# Shaping an antibody interface against a DUF4160 protein

The starting design is an antibody Fv modelled against a DUF4160 domain-containing protein from Burkholderiaceae.

Target sequence: MPTLLRILGYRVQIFTNDHSPPHVHVEKTSGPSCVFELNCPRGPLRLRTVKGRMSDRTIARLAELIEPEIERLCREWRTIHG

Starting design: VH: QVQLQESGPGLVKPSETLSLTCTVSGFSVSGAWWHWVRQAPGKGLEWLGVITLSGNTEYNTPFTSRLTISVDTSKNQFSLKLSSVTAADTAVYYCARLKEATLQHWGQGTLVTVSS VL: EIVLTQSPDFQSVTPKEKVTITCRASQSVGTSLHWYQQKPDQSPKLLIKHASTLQSGIPSRFSGSGSGTDFTLTINSLEAEDAATYYCQQYYNYPPTFGQGTKLEIK

In silico complex, binder last:
């Protein structure tokens, strides 16, 4: 998957094989991951799932850094799936 | 109506860089994900890579060290550069637009021959 | 990478007959499997998207079915203009991949 953002060592990606509601995968190679719903067009982000060990602090920081990018990520989503 | 047109040299020498441009009409190059696909003579289709709205790229594994896809918004174009070419890179090259997770708009294709 | 294997590689067919082309994926692709038609010296043209959805402007004699690993393209009453090479394509995962193609020829 193309990496749309890199934050705190995580890759933020949109998968081409999945559908509504709009969401992003936040992953490390061989590490923990989570999924945020985007709530397009402007958020707020909503944590959907967590896999592996990811602290509430890390999740909150990821959300804080992704939040300014929601409108751009929503445009990417619409381009792929729309 | 979206239209795509490939352009560039039809003949490239071995070891040199193949350079192609896709000119987009009827749609902004900043509004879609853009793909390159090629087809060697008499062979099937081979996906090369994609560029996203934000300029992020993904390349097919054999090409990661040789392939560059870029966008020129001022000319409403995107481009492909493939370095260090060999005869195996002789193919018809297509540009294509992603829509609904499918390649729905294609250029007419341009043949590039790699020969001494 | 996900390998798509089409069958048959080549088929010579009589107009008005039913034609079936299969595509098998080396792993599940859900319904992220698409069909393209390519006529000689032309670019590919999308026929069927998401396994079974007919693309706008494509004749209703074309249909697609399947999910997971086994997919079928059907032409219910072949017309002379359907002589072409047909490709399945997955976009479930990167890299997107195509089947090797099935060439249909008119008797």
């Amino acid at each position: 998957m193309p990496t749309l953002l890199r934050i705190l060592g995580y890759r933020v990606q949109i998968f081409t094989n999945d559908h509504s509601p709009p969401h992003v995968h936040v992953e490390k190679t061989s590490g923990p991951s989570c999924v945020f719903e985007l709530n397009c067009p402007r958020g707020p982000l909503r944590l959907r799932t967590v896999k592996g060990r990811m602290s509430d602090r890390t999740i909150a920081r990821l959300a804080e850094l992704i939040e300014p990018e929601i409108e751009r990520l929503c445009r990417e989503w619409r381009t792929i799936h729309g | 109506q979206v239209q795509l047109q490939e352009s560039g040299p039809g003949l490239v020498k071995p070891s040199e860089t193949l350079s192609l441009t896709c000119t987009v009409s009827g749609f902004s190059v900043s509004g879609a994900w853009w793909h390159w696909v090629r087809q060697a003579p008499g062979k099937g289709l081979e996906w090369l890579g994609v560029i996203t709205l934000s300029g992020n790229t993904e390349y097919n594994t054999p090409f990661t060290s040789r392939l560059t896809i870029s966008v020129d918004t001022s000319k409403n174009q995107f481009s492909l550069k493939l370095s260090s070419v060999t005869a195996a890179d002789t193919a018809v090259y297509y540009c294509a637009r992603l829509k609904e997770a499918t390649l729905q708009h294609w250029g007419q294709g341009t043949l590039v021959t790699v020969s001494s | 990478e996900i390998v798509l294997t089409q069958s048959p590689d080549f088929q010579s067919v009589t107009p008005k007959e039913k034609v079936t082309i299969t595509c098998r994926a080396s792993q599940s692709v859900g319904t992220s499997l698409h069909w393209y038609q390519q006529k000689p010296d032309q670019s590919p043209k999308l026929l069927i998207k998401h396994a079974s959805t007919l693309q706008s402007g494509i004749p209703s004699r074309f249909s697609g079915s399947g999910s997971g690993t086994d997919f079928t393209l059907t032409i219910n009453s072949l017309e002379a203009e359907d002589a072409a090479t047909y490709y399945c394509q997955q976009y479930y995962n990167y890299p997107p991949t195509f089947g090797q193609g099935t060439k249909l020829e008119i008797k």

H: and L: mark the antibody's heavy and light chains, each numbered sequentially; unprefixed residues belong to the target. Every structure and binding change here is computed rather than measured.

H:Trp33 lies between the target's Pro2 and its helical residues Glu76, Thr79 and Ile80. The second heavy-chain binding loop touches both that helix and the N-terminal stretch, while the third meets Ile80. The light chain covers Met1, Pro2, Thr16 and Asn17. Mutations carry forward only when they improve predicted binding.

## H:Ser54Met and H:Asn56Trp

Problem: H:Ser54 hydrogen-bonds to Arg72 and Glu76, and H:Asn56 to the Thr3 backbone. Is the target predicted to be bound less tightly after H:Ser54Met and H:Asn56Trp?

Solution: Yes, far less tightly. No reliable complex emerges. Bulky, hydrophobic replacements probably disrupt these polar contacts, though neither can be blamed individually.

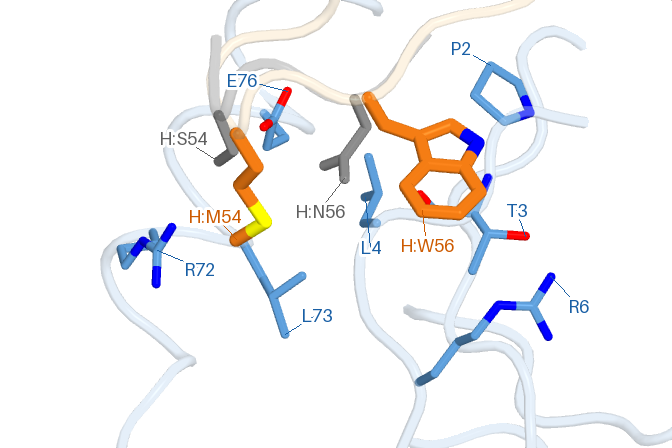
H:Ser54Met and H:Asn56Trp, with old side chains gray, new ones orange, and target residues including Thr3, Arg72 and Glu76 blue. Each close-up shows one of several predicted models, with close polar atoms joined by dashes; a bond that most other predictions lack is treated as absent in the text.

## H:Lys99Gly

Problem: H:Lys99 only grazes Thr79 and Gly82. Is predicted binding preserved, improved or reduced following H:Lys99Gly?

Solution: Preserved. Glycine brushes the same residues and Ile80, suggesting that the lysine side chain contributes little.

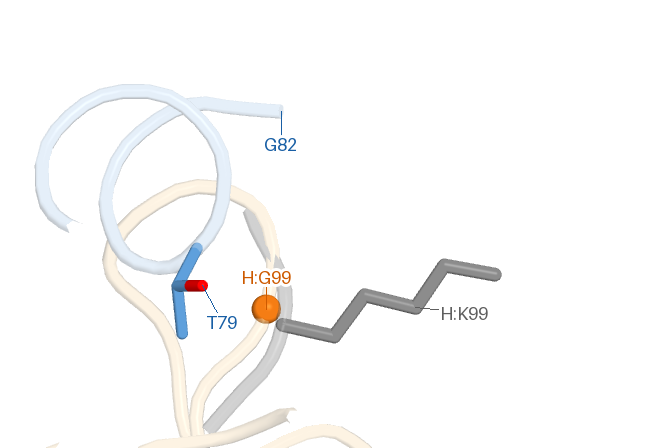
H:Lys99Gly beside target Thr79 and Gly82.

## H:Leu53Tyr and H:Ala101Gly

Problem: H:Leu53 rests against Arg75, Glu76 and Thr79, while H:Ala101 shares a backbone hydrogen bond with Ile80. Is the H:Leu53Tyr, H:Ala101Gly mutant predicted to bind worse than the best design so far?

Solution: Yes, far worse, and its placement is uncertain. Tyrosine may crowd the helix, or glycine may loosen its own loop.

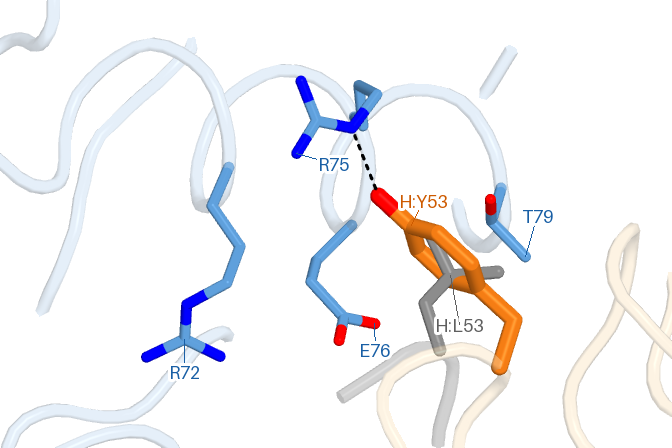
H:Leu53Tyr with target Arg72, Arg75, Glu76 and Thr79.

## H:Gly31Asn and L:Tyr92His

Problem: H:Gly31 skims Thr79, and L:Tyr92 leans on Asn17. What do H:Gly31Asn and L:Tyr92His do to computed affinity?

Solution: They leave it about unchanged. The asparagine stays peripheral, while histidine adds hydrogen bonds to Asn17, which may merely replace bonds to water.

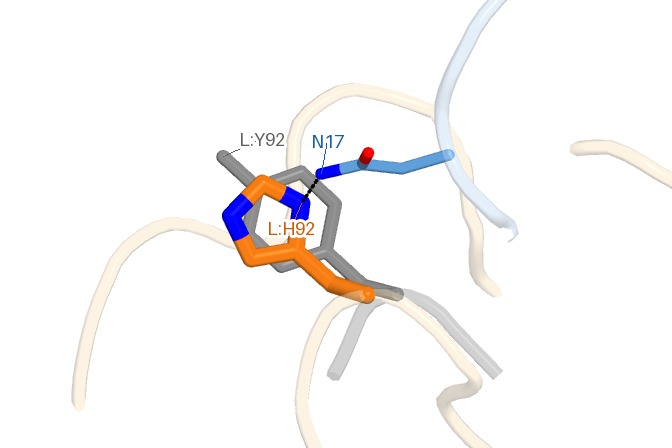
L:Tyr92His beside target Asn17.

## H:Lys99Arg

Problem: H:Lys99 has only glancing contact with Thr79 and Gly82. Is looser binding expected after H:Lys99Arg?

Solution: No, it is predicted to be about equally tight. Arginine scarcely reaches Thr79 and Ile80. Taken with the glycine result, this suggests that neither length nor positive charge matters much here.

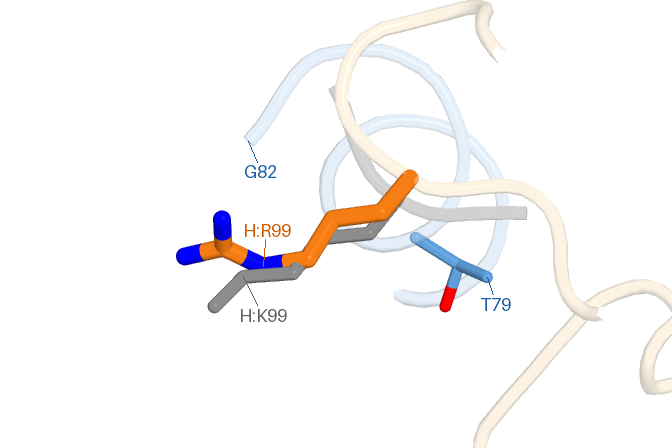
H:Lys99Arg near target Thr79 and Gly82.

## H:Glu100Ile and L:Tyr91His

Problem: H:Glu100 brushes Thr79 through Gly82, while L:Tyr91 meets Thr16 through packing and a backbone hydrogen bond. Do H:Glu100Ile and L:Tyr91His preserve, improve or reduce modelled binding?

Solution: They preserve it. Histidine keeps the Thr16 contacts, and isoleucine gains a backbone hydrogen bond with Ile80. That bond may be worth little, or the mutations may offset each other.

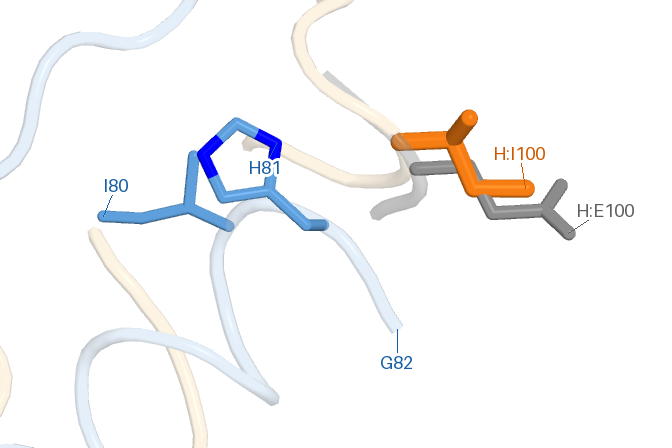
H:Glu100Ile with target Ile80, His81 and Gly82.

## L:Tyr94Phe

Problem: L:Tyr94 lies against Met1 and Pro2. Is the L:Tyr94Phe mutant a weaker predicted binder than the best design so far?

Solution: No, they are comparable. Phenylalanine retains the packing against Met1 but not Pro2, and the hydroxyl appears dispensable.

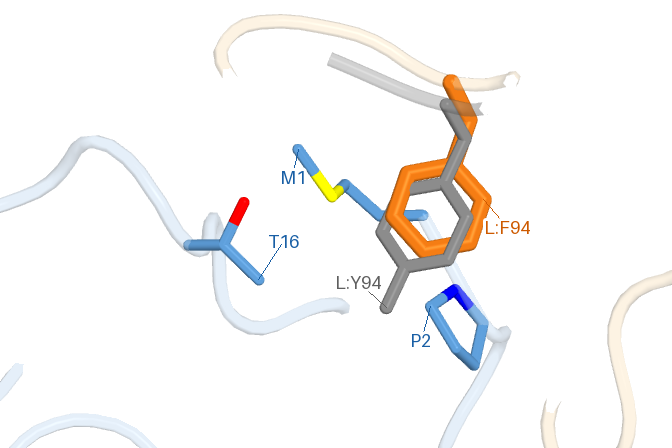
L:Tyr94Phe among target Met1, Pro2 and Thr16.

## H:Glu58Asp and H:Glu100Gly

Problem: H:Glu58 touches Pro2, and H:Glu100 hardly engages the target's C-terminus. What do H:Glu58Asp and H:Glu100Gly do to predicted affinity?

Solution: They raise it, and both carry forward. Aspartate contacts Met1 and Pro2 and hydrogen-bonds to the Met1 backbone, while glycine bonds backbone to backbone with Ile80. The shorter acid may fit the N-terminus better, although the two contributions cannot be separated.

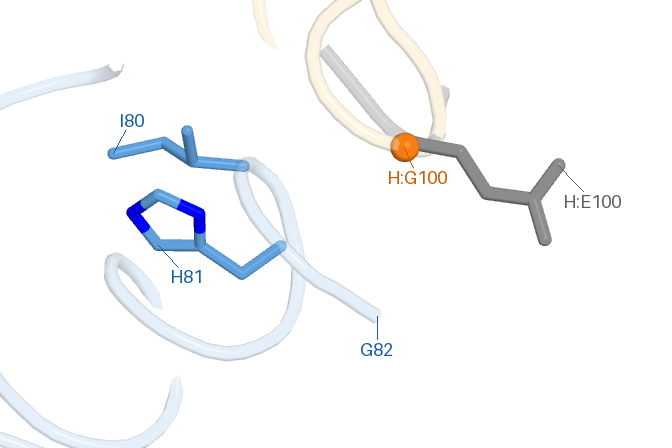
H:Glu100Gly beside target Ile80, His81 and Gly82.

## H:Ala32Gln and H:Trp33Asn

Problem: H:Ala32 grazes Thr79, whereas H:Trp33 contacts Pro2, Thr79 and Ile80 and hydrogen-bonds to Glu76. Will the modelled target be held less tightly after H:Ala32Gln and H:Trp33Asn?

Solution: Yes, much less tightly, with no dependable binding arrangement. Asparagine probably cannot replace the broad ring bridging two target segments, though glutamine could also disturb the loop.

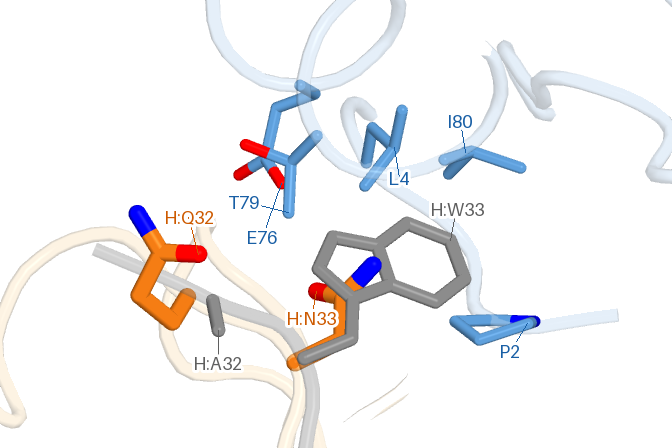
H:Trp33Asn and H:Ala32Gln laid onto the earlier design's pose, with target Pro2, Glu76, Thr79 and Ile80.

## H:Asn56Ile and L:Tyr92Val

Problem: H:Asn56 now touches Thr3 and Leu4 and bonds to the Thr3 backbone; L:Tyr92 meets Asn17 through packing and a backbone hydrogen bond. Is predicted binding preserved, improved or reduced following H:Asn56Ile and L:Tyr92Val?

Solution: Reduced. Isoleucine touches Leu4 and valine touches Asn17, but both hydrogen bonds disappear. H:Thr52 also loses Leu4, and H:Asp58 loses Met1, suggesting that the pair unsettles the fit around the N-terminus.

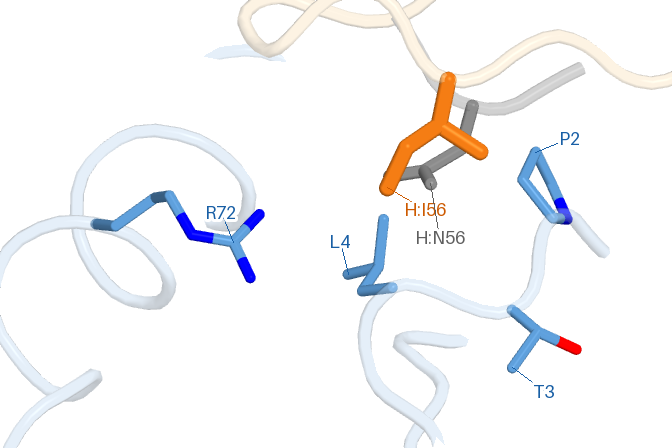
H:Asn56Ile with target Pro2, Thr3, Leu4 and Arg72.

## H:Ser54Tyr and L:Asn93Val

Problem: H:Ser54 hydrogen-bonds to Arg72 and Glu76, and L:Asn93 skims Met1. Is the H:Ser54Tyr, L:Asn93Val mutant expected to bind worse than the best design so far?

Solution: No, about as well. Tyrosine lies against Arg72 and Glu76 and hydrogen-bonds to Arg75. Valine makes no lasting contact, and H:Asp58 loses its packing against Met1. Gains and losses may balance, and H:54 apparently has room for a ring.

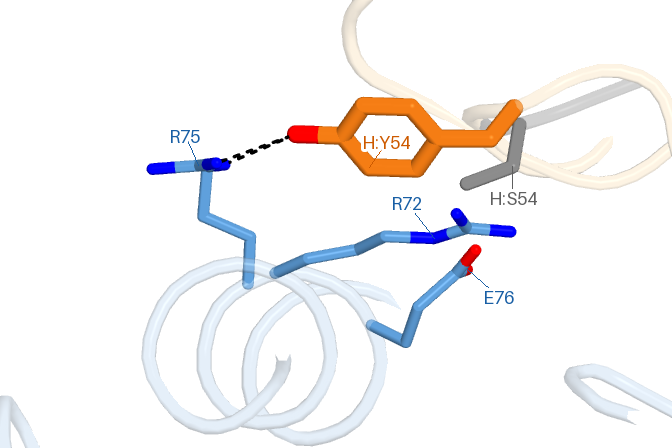
H:Ser54Tyr beside target Arg72, Arg75 and Glu76.

## H:Val50Tyr and H:Leu53Tyr

Problem: H:Val50 just reaches Pro2, while H:Leu53 sits against Arg75, Glu76 and Thr79. What do H:Val50Tyr and H:Leu53Tyr do to computed affinity?

Solution: They lower it sharply, leaving no trustworthy pose. Both mutants containing H:Leu53Tyr fare badly, which suggests crowding at the helix, but that mutation is never tested alone.

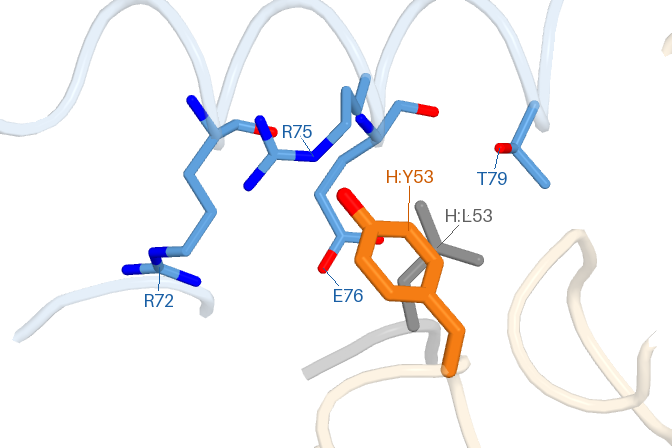
H:Leu53Tyr laid onto the earlier design's pose, with target Arg75, Glu76 and Thr79.

## H:Gly100Lys

Problem: H:Gly100 shares a backbone hydrogen bond with Ile80. Will predicted binding be less tight after H:Gly100Lys?

Solution: No, about equally tight. Lysine keeps the bond and adds contact with Gly82. This position seems to work through its backbone, tolerating very different side chains.

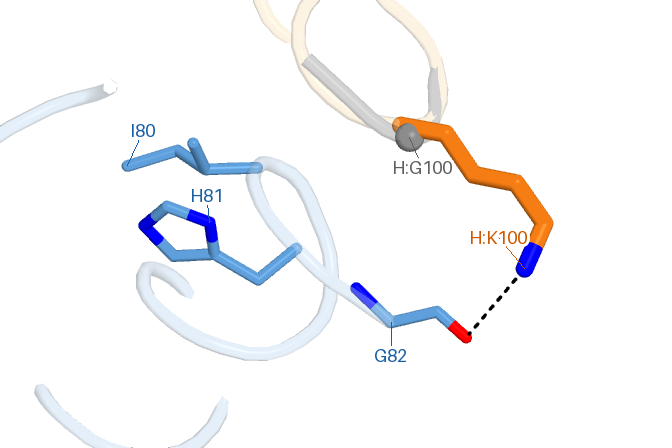
H:Gly100Lys near target Ile80, His81 and Gly82.

## L:Tyr91Phe

Problem: L:Tyr91 rests on Thr16 and bonds to it through its backbone. Is modelled binding preserved, improved or reduced following L:Tyr91Phe?

Solution: Improved, so the mutation is kept. The Thr16 contacts persist and do not explain the gain, but H:Trp33 now reaches Leu4. A ring less polar than tyrosine or histidine may let the interface settle more closely.

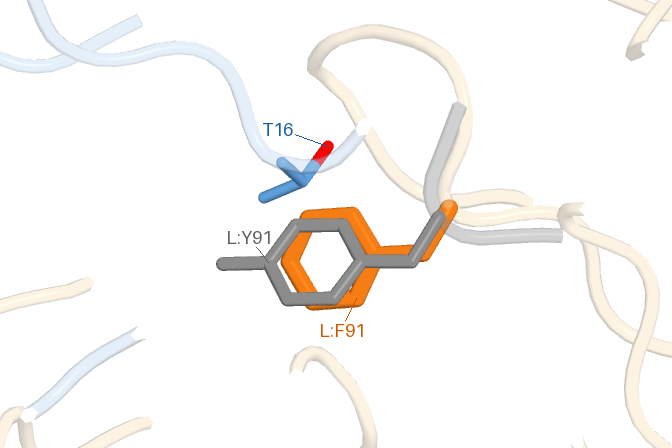
L:Tyr91Phe beside target Thr16.

## H:Leu98Phe

Problem: H:Leu98 nestles against Ile80. Is the H:Leu98Phe mutant predicted to bind worse than the best design so far?

Solution: Yes, worse. Phenylalanine reaches both Ile80 and Thr16, and H:Asn56 gains Leu4. However, L:Phe91 loses its packing against Thr16, and H:Trp33 loses Leu4 and Thr79. The larger ring probably displaces useful neighbors.

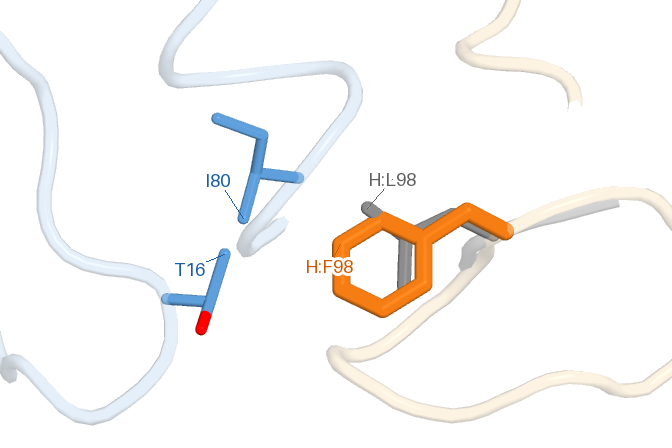
H:Leu98Phe with target Thr16 and Ile80.

## H:Ser54Asp and H:Gly100Asn

Problem: H:Ser54 hydrogen-bonds to Arg72 and Glu76, and H:Gly100 now has backbone bonds with Ile80 and Gly82. What do H:Ser54Asp and H:Gly100Asn do to predicted affinity?

Solution: They raise it, and both are kept. Aspartate forms a salt bridge with Arg72, while asparagine retains the backbone bonds. Attraction to Arg72 plausibly outweighs repulsion from nearby Glu76, though neither mutation is isolated.

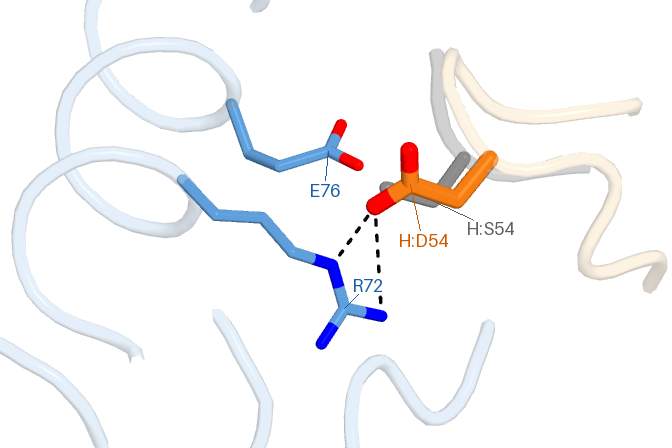
H:Ser54Asp beside target Arg72 and Glu76.

## The resulting design

The best design overall carries H:Ser54Asp, H:Glu58Asp, H:Glu100Asn and L:Tyr91Phe. It is predicted to bind far better than the start, with moderate confidence in the modelled interface.

Final sequence: VH: QVQLQESGPGLVKPSETLSLTCTVSGFSVSGAWWHWVRQAPGKGLEWLGVITLDGNTDYNTPFTSRLTISVDTSKNQFSLKLSSVTAADTAVYYCARLKNATLQHWGQGTLVTVSS VL: EIVLTQSPDFQSVTPKEKVTITCRASQSVGTSLHWYQQKPDQSPKLLIKHASTLQSGIPSRFSGSGSGTDFTLTINSLEAEDAATYYCQQFYNYPPTFGQGTKLEIK

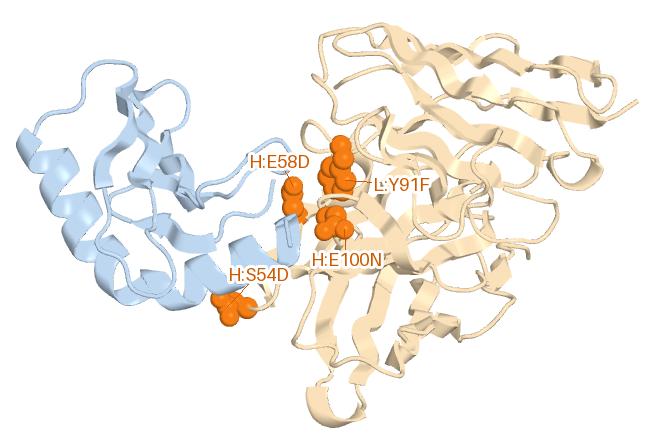
The final complex, with the target pale blue, the binder pale orange, and side chains that differ from the start as orange spheres.

## What this target wants

The predictions favor a closely fitted hydrophobic center: tryptophan at H:33 bridging the N-terminal stretch and the helix, leucines at H:53 and H:98 against that helix, and phenylalanine at L:91 against Thr16.

Around this center they favor short polar side chains, on evidence from paired mutations: aspartate at H:54 facing Arg72, asparagine at H:56, and aspartate at H:58 facing Met1. H:100 and H:101 hold the C-terminal end through backbone bonds, and the side chains at H:99 and H:100 can vary widely.

The predictions disfavor enlarging H:Leu98 to phenylalanine and, less certainly, placing tyrosine at H:53, removing the H:Trp33 ring or making H:56 hydrophobic.